# Fitting a minibinder to a peroxiredoxin

The surface in question belongs to a thioredoxin-dependent peroxiredoxin from Planctomycetota, and consists of a short stretch of helix, nearby strands and several loops. The binder is a 63-residue helical miniprotein.

Target sequence: MIEPGEKAPAFSLKDQNGRLRRLSEFRGQLVVIYFYPEDDTPLCTTQACQFRDVTPELKKLGAVVLGISPQGVESKKAFAEKFELPFPVLADEKMTEKGPAVSVAYGAWGEKNMYGKIVRSMLRTTYLIGADGKVVRRWDRVKTPGHGEKVLGAVKAARD

Starting binder: SLRELLEEFQKYAEGDDLEKMTDLYIYFHGMKPETEEERKEYRRLKEKLKKMLEEKLEKYKNQ

Backbone model:
Amino acid sequence: MIEPGEKAPAFSLKDQNGRLRRLSEFRGQLVVIYFYPEDDTPLCTTQACQFRDVTPELKKLGAVVLGISPQGVESKKAFAEKFELPFPVLADEKMTEKGPAVSVAYGAWGEKNMYGKIVRSMLRTTYLIGADGKVVRRWDRVKTPGHGEKVLGAVKAARD
Amino acid sequence: SLRELLEEFQKYAEGDDLEKMTDLYIYFHGMKPETEEERKEYRRLKEKLKKMLEEKLEKYKNQ
């Protein structure tokens, strides 16, 4: 897990249009990165729509949203088109022994208890990254209801 | 087993634990049925779990 004040790990991931997106291209802006388990599942869709709904306000505050999950570019394209997502959703599709490479680097991949079995999977994790590329805040094991508004509030506070 | 998975899913649904319902739904997607009978049951269960989760999410569309 990356702690507030630490430099956010670099990445180069394709978005829904097949374009490489790097964390460094957003230097000078606040960056919201949220890790979610799977495209086009009910709760992940709800979370994406929450971020869609606050995107206009976030943009006015100099903030961008990036969604990250393990599915590939074609899945991202379908997901973003279906729900009209106005922000990049990035394909963390390079699977390492420990899990999807960027998700592992951010500590968003870990153990869960699945009816008595320990499995490794995506942990819903959201980072607010400052204009200098350092983590401002992290939300762990995020509960989806109200999360978009919580993040919007934190972005407003970070602008102070 | 599928029976145990459904029972656990129903338990989380009774408690409105959307995150754990989703975790189990996604875990179910990763299961690999070996027989045609298992594949039929997996398809039926997948649709049932999706519908239950969607019904719970209707509550939050009004918030």

On the target, the helix presents Pro42, Leu43 and Thr46, and the strands present Lys112, Met114 and Val119. The loops add Pro37, Glu38, Thr41, Tyr115, Arg124 and the segment from Val142 to Pro145.

Every structure and outcome here is a computed prediction, not a measurement. Each candidate makes one substitution in the binder and is compared with the parent sequence, the best design up to that point. The first parent is the starting binder, which has no reliably predicted position on the target.

## 1. Glu19 to Trp

What happens when a large aromatic side chain replaces this glutamate in the binder's second helix?

Prediction: The candidate ranks worse and is dropped. Neither version settles into a dependable position on the target, so contacts cannot show whether the added bulk or the lost charge matters.

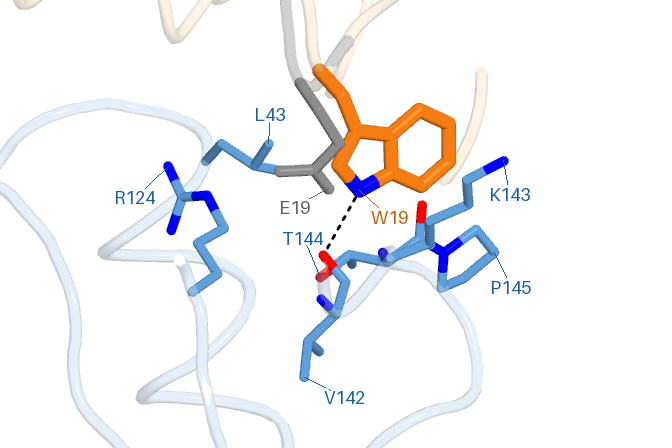
Glu19 to Trp near Leu43, Arg124 and Val142 to Pro145, with the old side chain gray, the new one orange and target residues blue. In every panel, a dashed line is a polar contact in that particular model; the text counts only contacts that most of the models share.

## 2. Ile26 to Leu

Does moving the branch point of this second-helix side chain make a difference?

Prediction: The two rank about equally, and Ile26 stays. Size and hydrophobicity are conserved, but placement remains uncertain for both, so the tie says little about what the position needs.

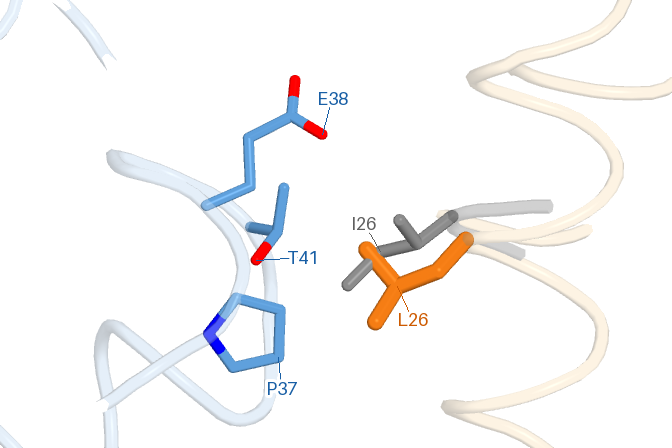
Ile26 to Leu, with target Pro37, Glu38 and Thr41.

## 3. Thr22 to Ile

How does the design respond to a larger, fully nonpolar residue at this point in the second helix?

Prediction: It is inferior by the score, so the parent sequence stands. Isoleucine keeps threonine's branching and gives up its hydroxyl. With neither design reliably docked, no particular contact can be blamed.

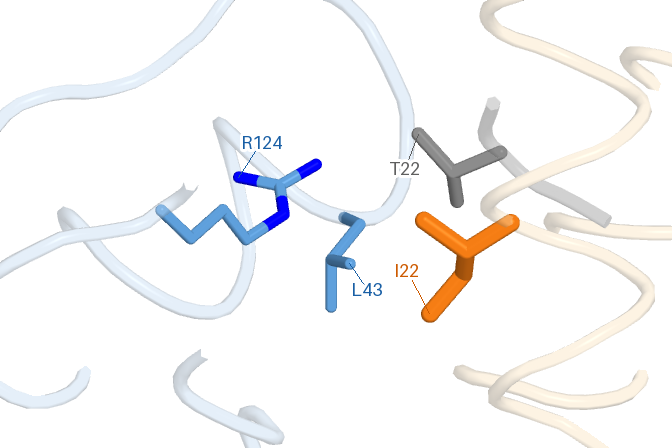
Thr22 to Ile, with target Leu43 and Arg124.

## 4. Leu18 to Lys

What follows from putting a positive charge near the start of the second helix?

Prediction: Lysine ranks worse, and Leu18 is retained. Trading a hydrophobic side chain for a charged one could affect either folding or binding, and the uncertain placement of both designs leaves the cause open.

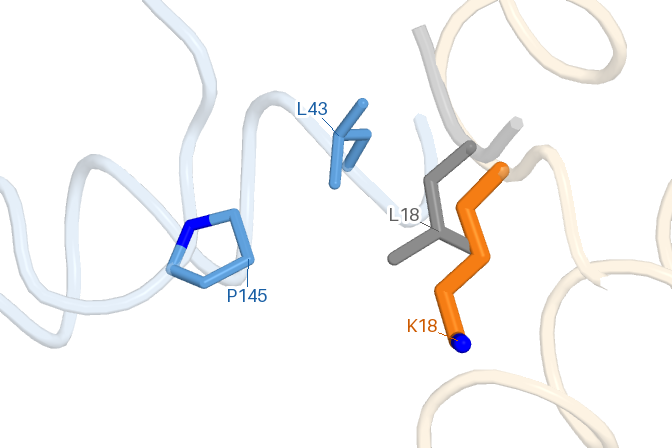
Leu18 to Lys, with target Leu43 and Pro145.

## 5. Leu57 to Ile

What does exchanging leucine for its isomer do in the third helix?

Prediction: The candidate ranks far better and becomes the parent sequence. With Leu57 the binder has no trustworthy placement; with Ile57 it docks, and the new side chain rests against target Pro42 and Leu43. Both isomers are hydrophobic, so shape is the likely difference. Branching next to the backbone may fit this nonpolar patch or adjust how the binder's helices sit together.

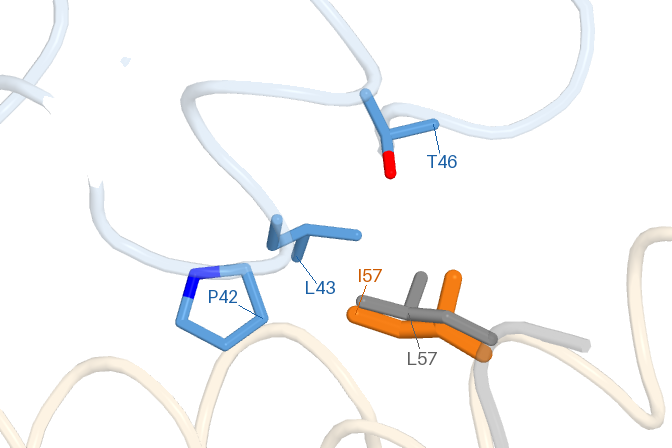
Leu57 to Ile, with target Pro42, Leu43 and Thr46.

## 6. Phe28 to Leu

How does the design fare without this aromatic ring in the second helix?

Prediction: The substitution is predicted to stabilize the complex and is carried forward. Neither side chain keeps a consistent contact with the target, but binder Lys50 now lies against target Pro42. The benefit is probably indirect, perhaps through altered packing within the binder.

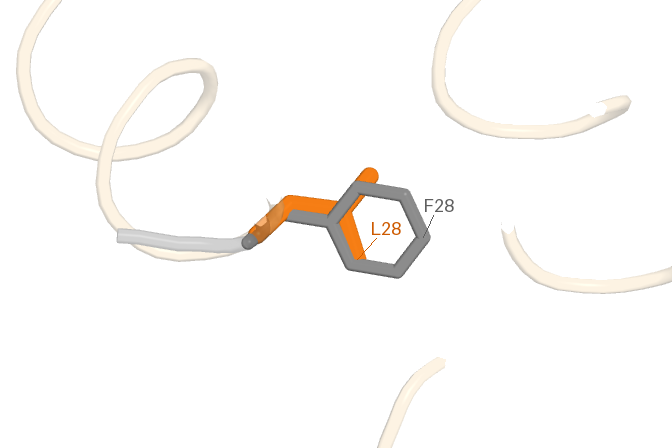
Phe28 to Leu, with no target residue near enough to be drawn.

## 7. His29 to Arg

What is the effect of a long, positively charged side chain late in the second helix?

Prediction: The candidate ranks far worse and is discarded. His29 hydrogen-bonds to target Glu38, whereas Arg29 forms a salt bridge with it, and the binder shifts. Binder Arg3 gains a salt bridge and a backbone hydrogen bond with target Asp40, but also approaches the like charge of target Lys82. Binder Glu4, Leu5 and Glu8 all lose their packing against target Tyr115. The new charge pairs apparently cannot repay that disruption.

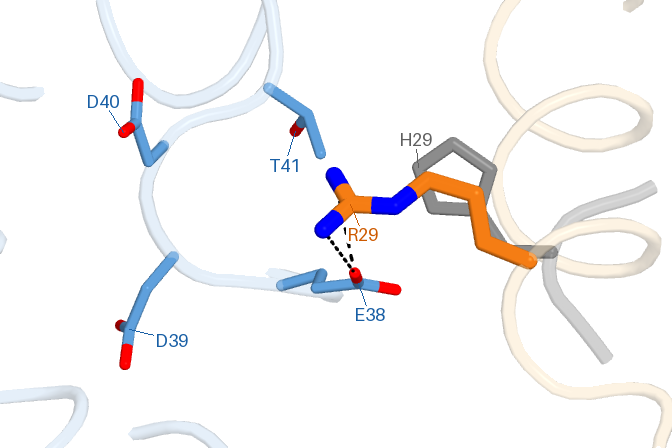
His29 to Arg, with target Glu38, Asp39, Asp40 and Thr41.

## 8. Arg3 to Tyr

Does it matter whether this first-helix residue is charged or aromatic?

Prediction: The ranking is essentially unchanged, and Arg3 remains. Neither residue makes a lasting contact with the target, which probably explains why such different chemistry has so little effect.

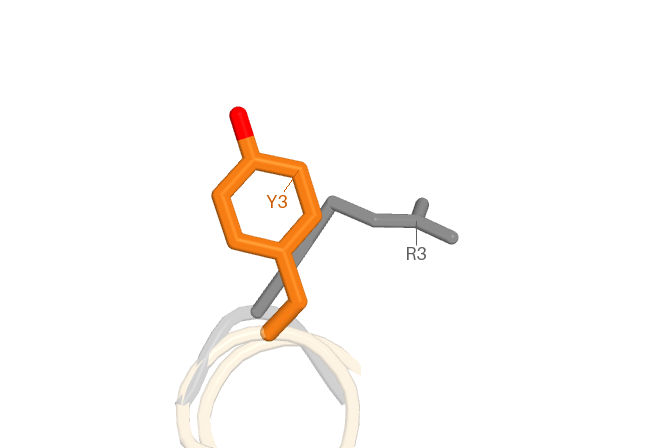
Arg3 to Tyr, with no target residue close enough to appear.

## 9. Thr22 to Ser

What comes of removing one methyl group from this second-helix residue?

Prediction: Serine is superior by the score and joins the parent sequence. Thr22 packs against target Leu43; Ser22 keeps that contact and adds a hydrogen bond to target Arg124. Binder Ile26 also gains contact with target Thr41, while binder Glu19 loses its salt bridge to Arg124. The smaller side chain may let the helix settle and aim its hydroxyl more favorably, consistent with the poorer showing of bulky isoleucine here.

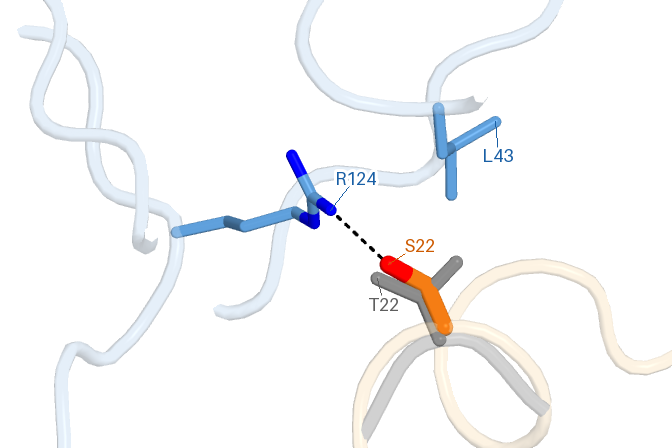
Thr22 to Ser, with target Leu43 and Arg124.

## 10. Glu4 to Asp

What happens when this acidic side chain in the first helix is shortened?

Prediction: The candidate ranks level with the parent sequence, which keeps Glu4. Glutamate lies against target Tyr115, while aspartate only grazes it. This one contact appears to contribute little.

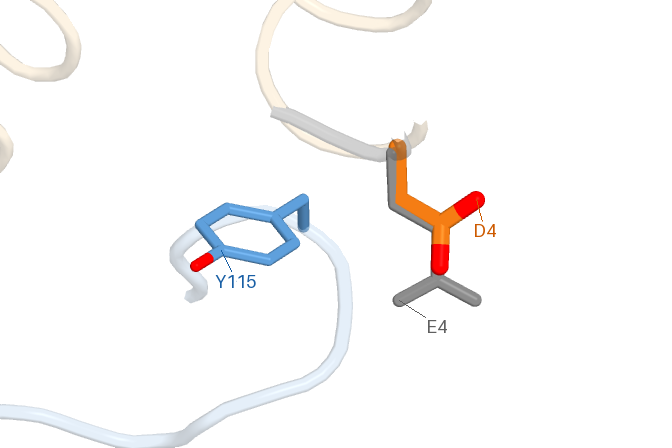
Glu4 to Asp, with target Tyr115.

## 11. Glu19 to Gln

How does a neutral amide compare with an acid of similar size in the second helix?

Prediction: Glutamine is predicted to destabilize the complex and is not kept. Both residues pack against target Leu43 and Lys143, but only Glu19 hydrogen-bonds to the backbone of target Thr144. A carboxylate is a strong acceptor, and its charge suits the nearby lysine and arginine. Losing it could account for the results with both glutamine and tryptophan.

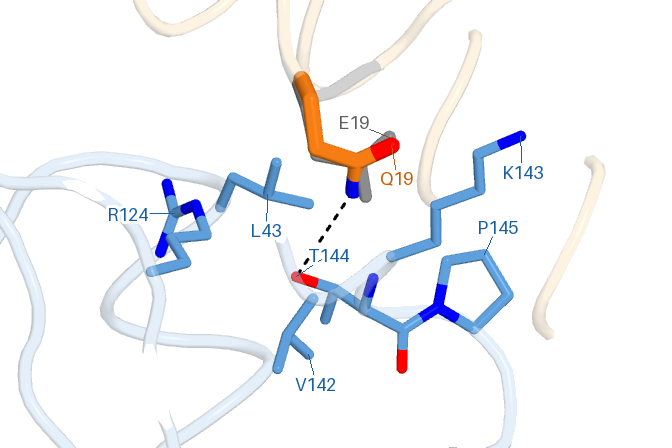
Glu19 to Gln, with target Leu43, Arg124 and Val142 to Pro145.

## 12. Glu54 to Lys

What does reversing this charge in the third helix do?

Prediction: There is no appreciable change in rank, so Glu54 stays. Either side chain leans on target Pro42. Proline is uncharged, and the contact presumably uses the methylene groups that glutamate and lysine both offer.

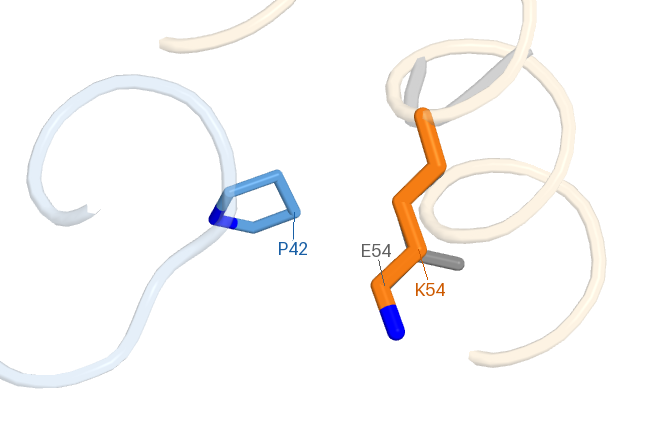
Glu54 to Lys, with target Pro42.

## 13. Tyr60 to Gln

How does the design respond when an amide replaces the ring near the end of the third helix?

Prediction: The two are comparable by the score, and Tyr60 is retained. Tyrosine packs against target Pro145, which glutamine hardly reaches. Aromatic rings often pair well with proline, but this pairing seems dispensable.

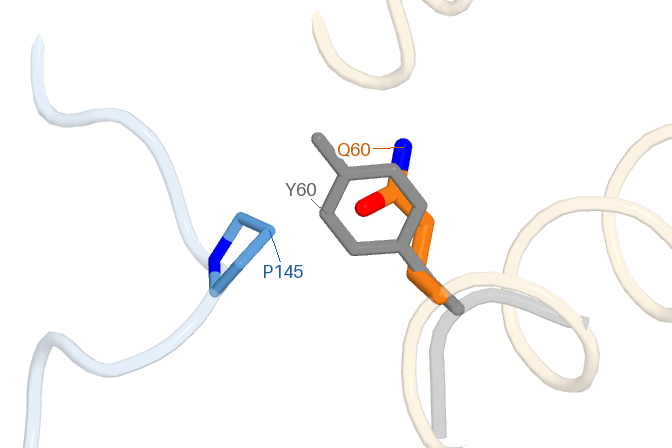
Tyr60 to Gln, with target Pro145.

## 14. Leu24 to Val

What is the result of a shorter hydrophobic residue midway along the second helix?

Prediction: It ranks much the same, leaving Leu24 in place. Both side chains touch target Met114. Methionine is flexible and may accommodate nonpolar partners of either size.

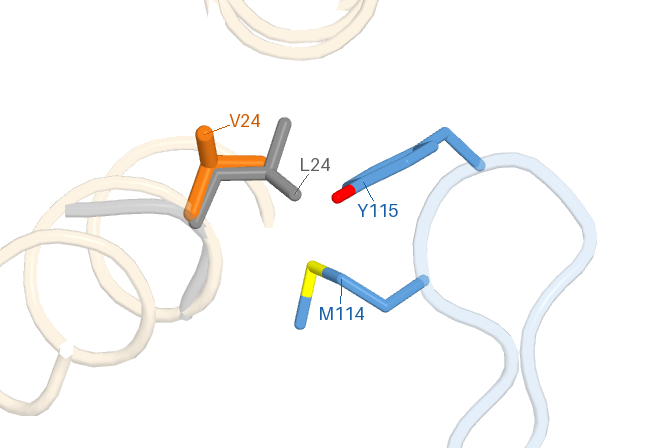
Leu24 to Val, with target Met114 and Tyr115.

## 15. Ser22 to Val

How does a small, branched, nonpolar residue perform at this second-helix position?

Prediction: The candidate is far inferior by the score and is set aside. Ser22 touches target Leu43 and hydrogen-bonds to target Arg124; with Val22, the binder no longer docks reliably at all. Valine lacks the hydroxyl and restores branching. Since isoleucine and valine each rank below a hydroxyl-bearing parent, and serine outranks threonine, the site appears to favor both small size and polarity.

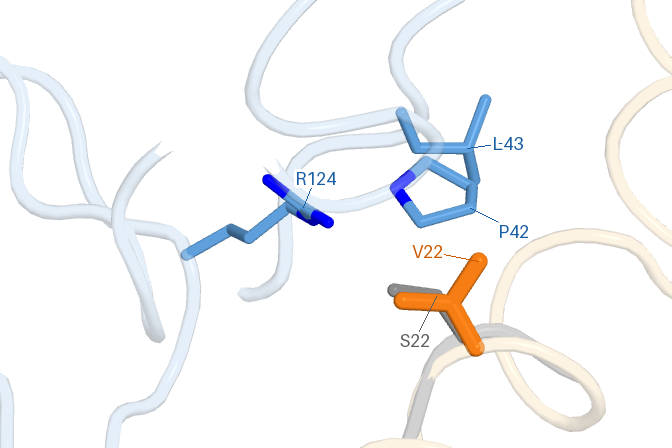
Ser22 to Val, with target Pro42, Leu43 and Arg124.

## 16. Leu53 to Phe

What follows when an aromatic ring replaces this third-helix leucine?

Prediction: The substitution is predicted to destabilize the complex greatly, so Leu53 stays. Leucine packs against target Pro42, and phenylalanine reaches both Pro42 and Leu43. Elsewhere, binder Glu19 regains its salt bridge with target Arg124 and binder His29 packs against target Glu38, but binder Lys50 nears the like charge of target Lys82. Binder Leu5, Glu19 and Leu24 lose their packing against target Tyr115, Leu43 and Met114, respectively. The ring may act as a wedge, improving local contact at the expense of the wider fit.

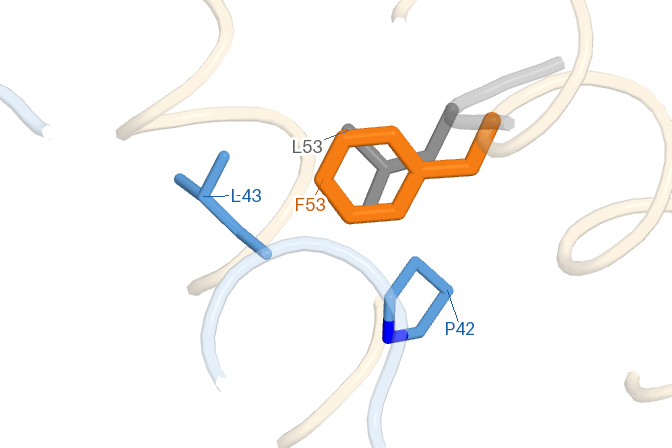
Leu53 to Phe, with target Pro42 and Leu43.

## 17. Leu53 to Met

And what about a flexible, unbranched side chain at the same position?

Prediction: Methionine ranks worse and is not adopted. Like leucine, it touches target Pro42, but binder Ile26 loses contact with target Thr41. Together with the phenylalanine result, this suggests that leucine's compact shape helps seat the neighboring helix, something hydrophobicity alone does not ensure.

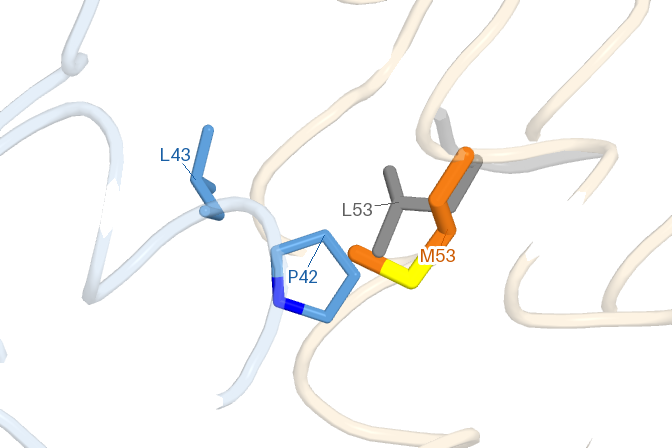
Leu53 to Met, with target Pro42 and Leu43.

## 18. Ile26 to Thr

What changes with a smaller, hydroxyl-bearing residue at this point in the second helix?

Prediction: The candidate is inferior by the score, and Ile26 is kept. Isoleucine spans target Pro37, Glu38 and Thr41. Threonine touches only Glu38, to which it also hydrogen-bonds, and binder His29 gains packing against that same glutamate. The added bond seems a poor exchange for broader nonpolar coverage. This fits the earlier tie with leucine, although that comparison lacked a dependable structure.

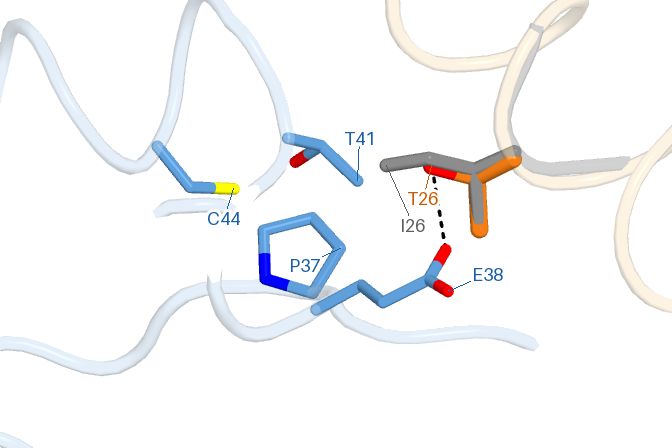
Ile26 to Thr, with target Pro37, Glu38, Thr41 and Cys44.

## The resulting design

The best design is candidate 9, which combines Leu57 to Ile, Phe28 to Leu and Thr22 to Ser. It ranks far better than the starting binder, and its interface is predicted with confidence.

Final binder: SLRELLEEFQKYAEGDDLEKMSDLYIYLHGMKPETEEERKEYRRLKEKLKKMLEEKIEKYKNQ

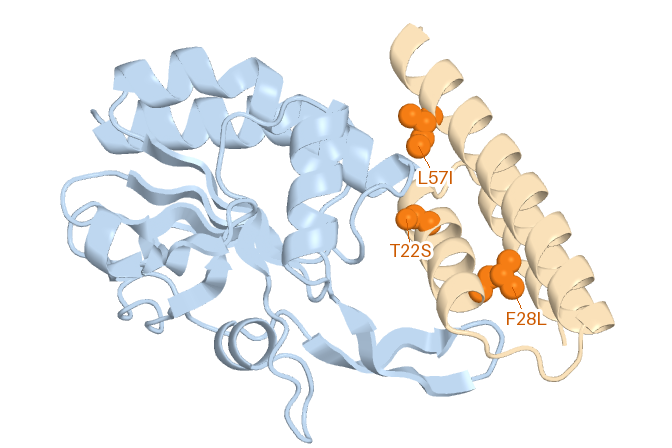
The whole final complex, with the target pale blue, the binder pale orange and side chains that differ from the start shown as orange spheres.

## What this target wants from a binder

The predictions favor close, well-shaped packing around target Pro42 and Leu43. Binder Ile57 covers both, along with target Thr46, and binder Leu53 suits Pro42 better than phenylalanine or methionine does. Binder Leu18 lies against target Leu43 and Pro145, while binder Ile26 supplies a hydrophobic side chain large enough to span target Pro37, Glu38 and Thr41. Behind the interface, leucine is preferred to phenylalanine at binder position 28.

The favored polar contacts are specific: a small serine at binder position 22 for target Arg124, glutamate at 19 for the backbone of target Thr144, and histidine rather than arginine at 29 for target Glu38.

On the target's strands and adjoining loop, binder Asp23 forms a salt bridge with Lys112, and binder Tyr27 covers Met114, Tyr115 and Val119. Binder Tyr25 also rests on target Thr41 and Pro42. These three positions are untested, so their importance is uncertain. Binder positions 3, 4, 24, 54 and 60 each tolerate the one alternative tried.

The predictions argue against branched nonpolar residues at binder position 22, extra bulk at 53, lysine at 18 and loss of the acid at 19. They also disfavor gaining a local salt bridge or hydrogen bond at the cost of packing against target Tyr115, Pro37 or Thr41.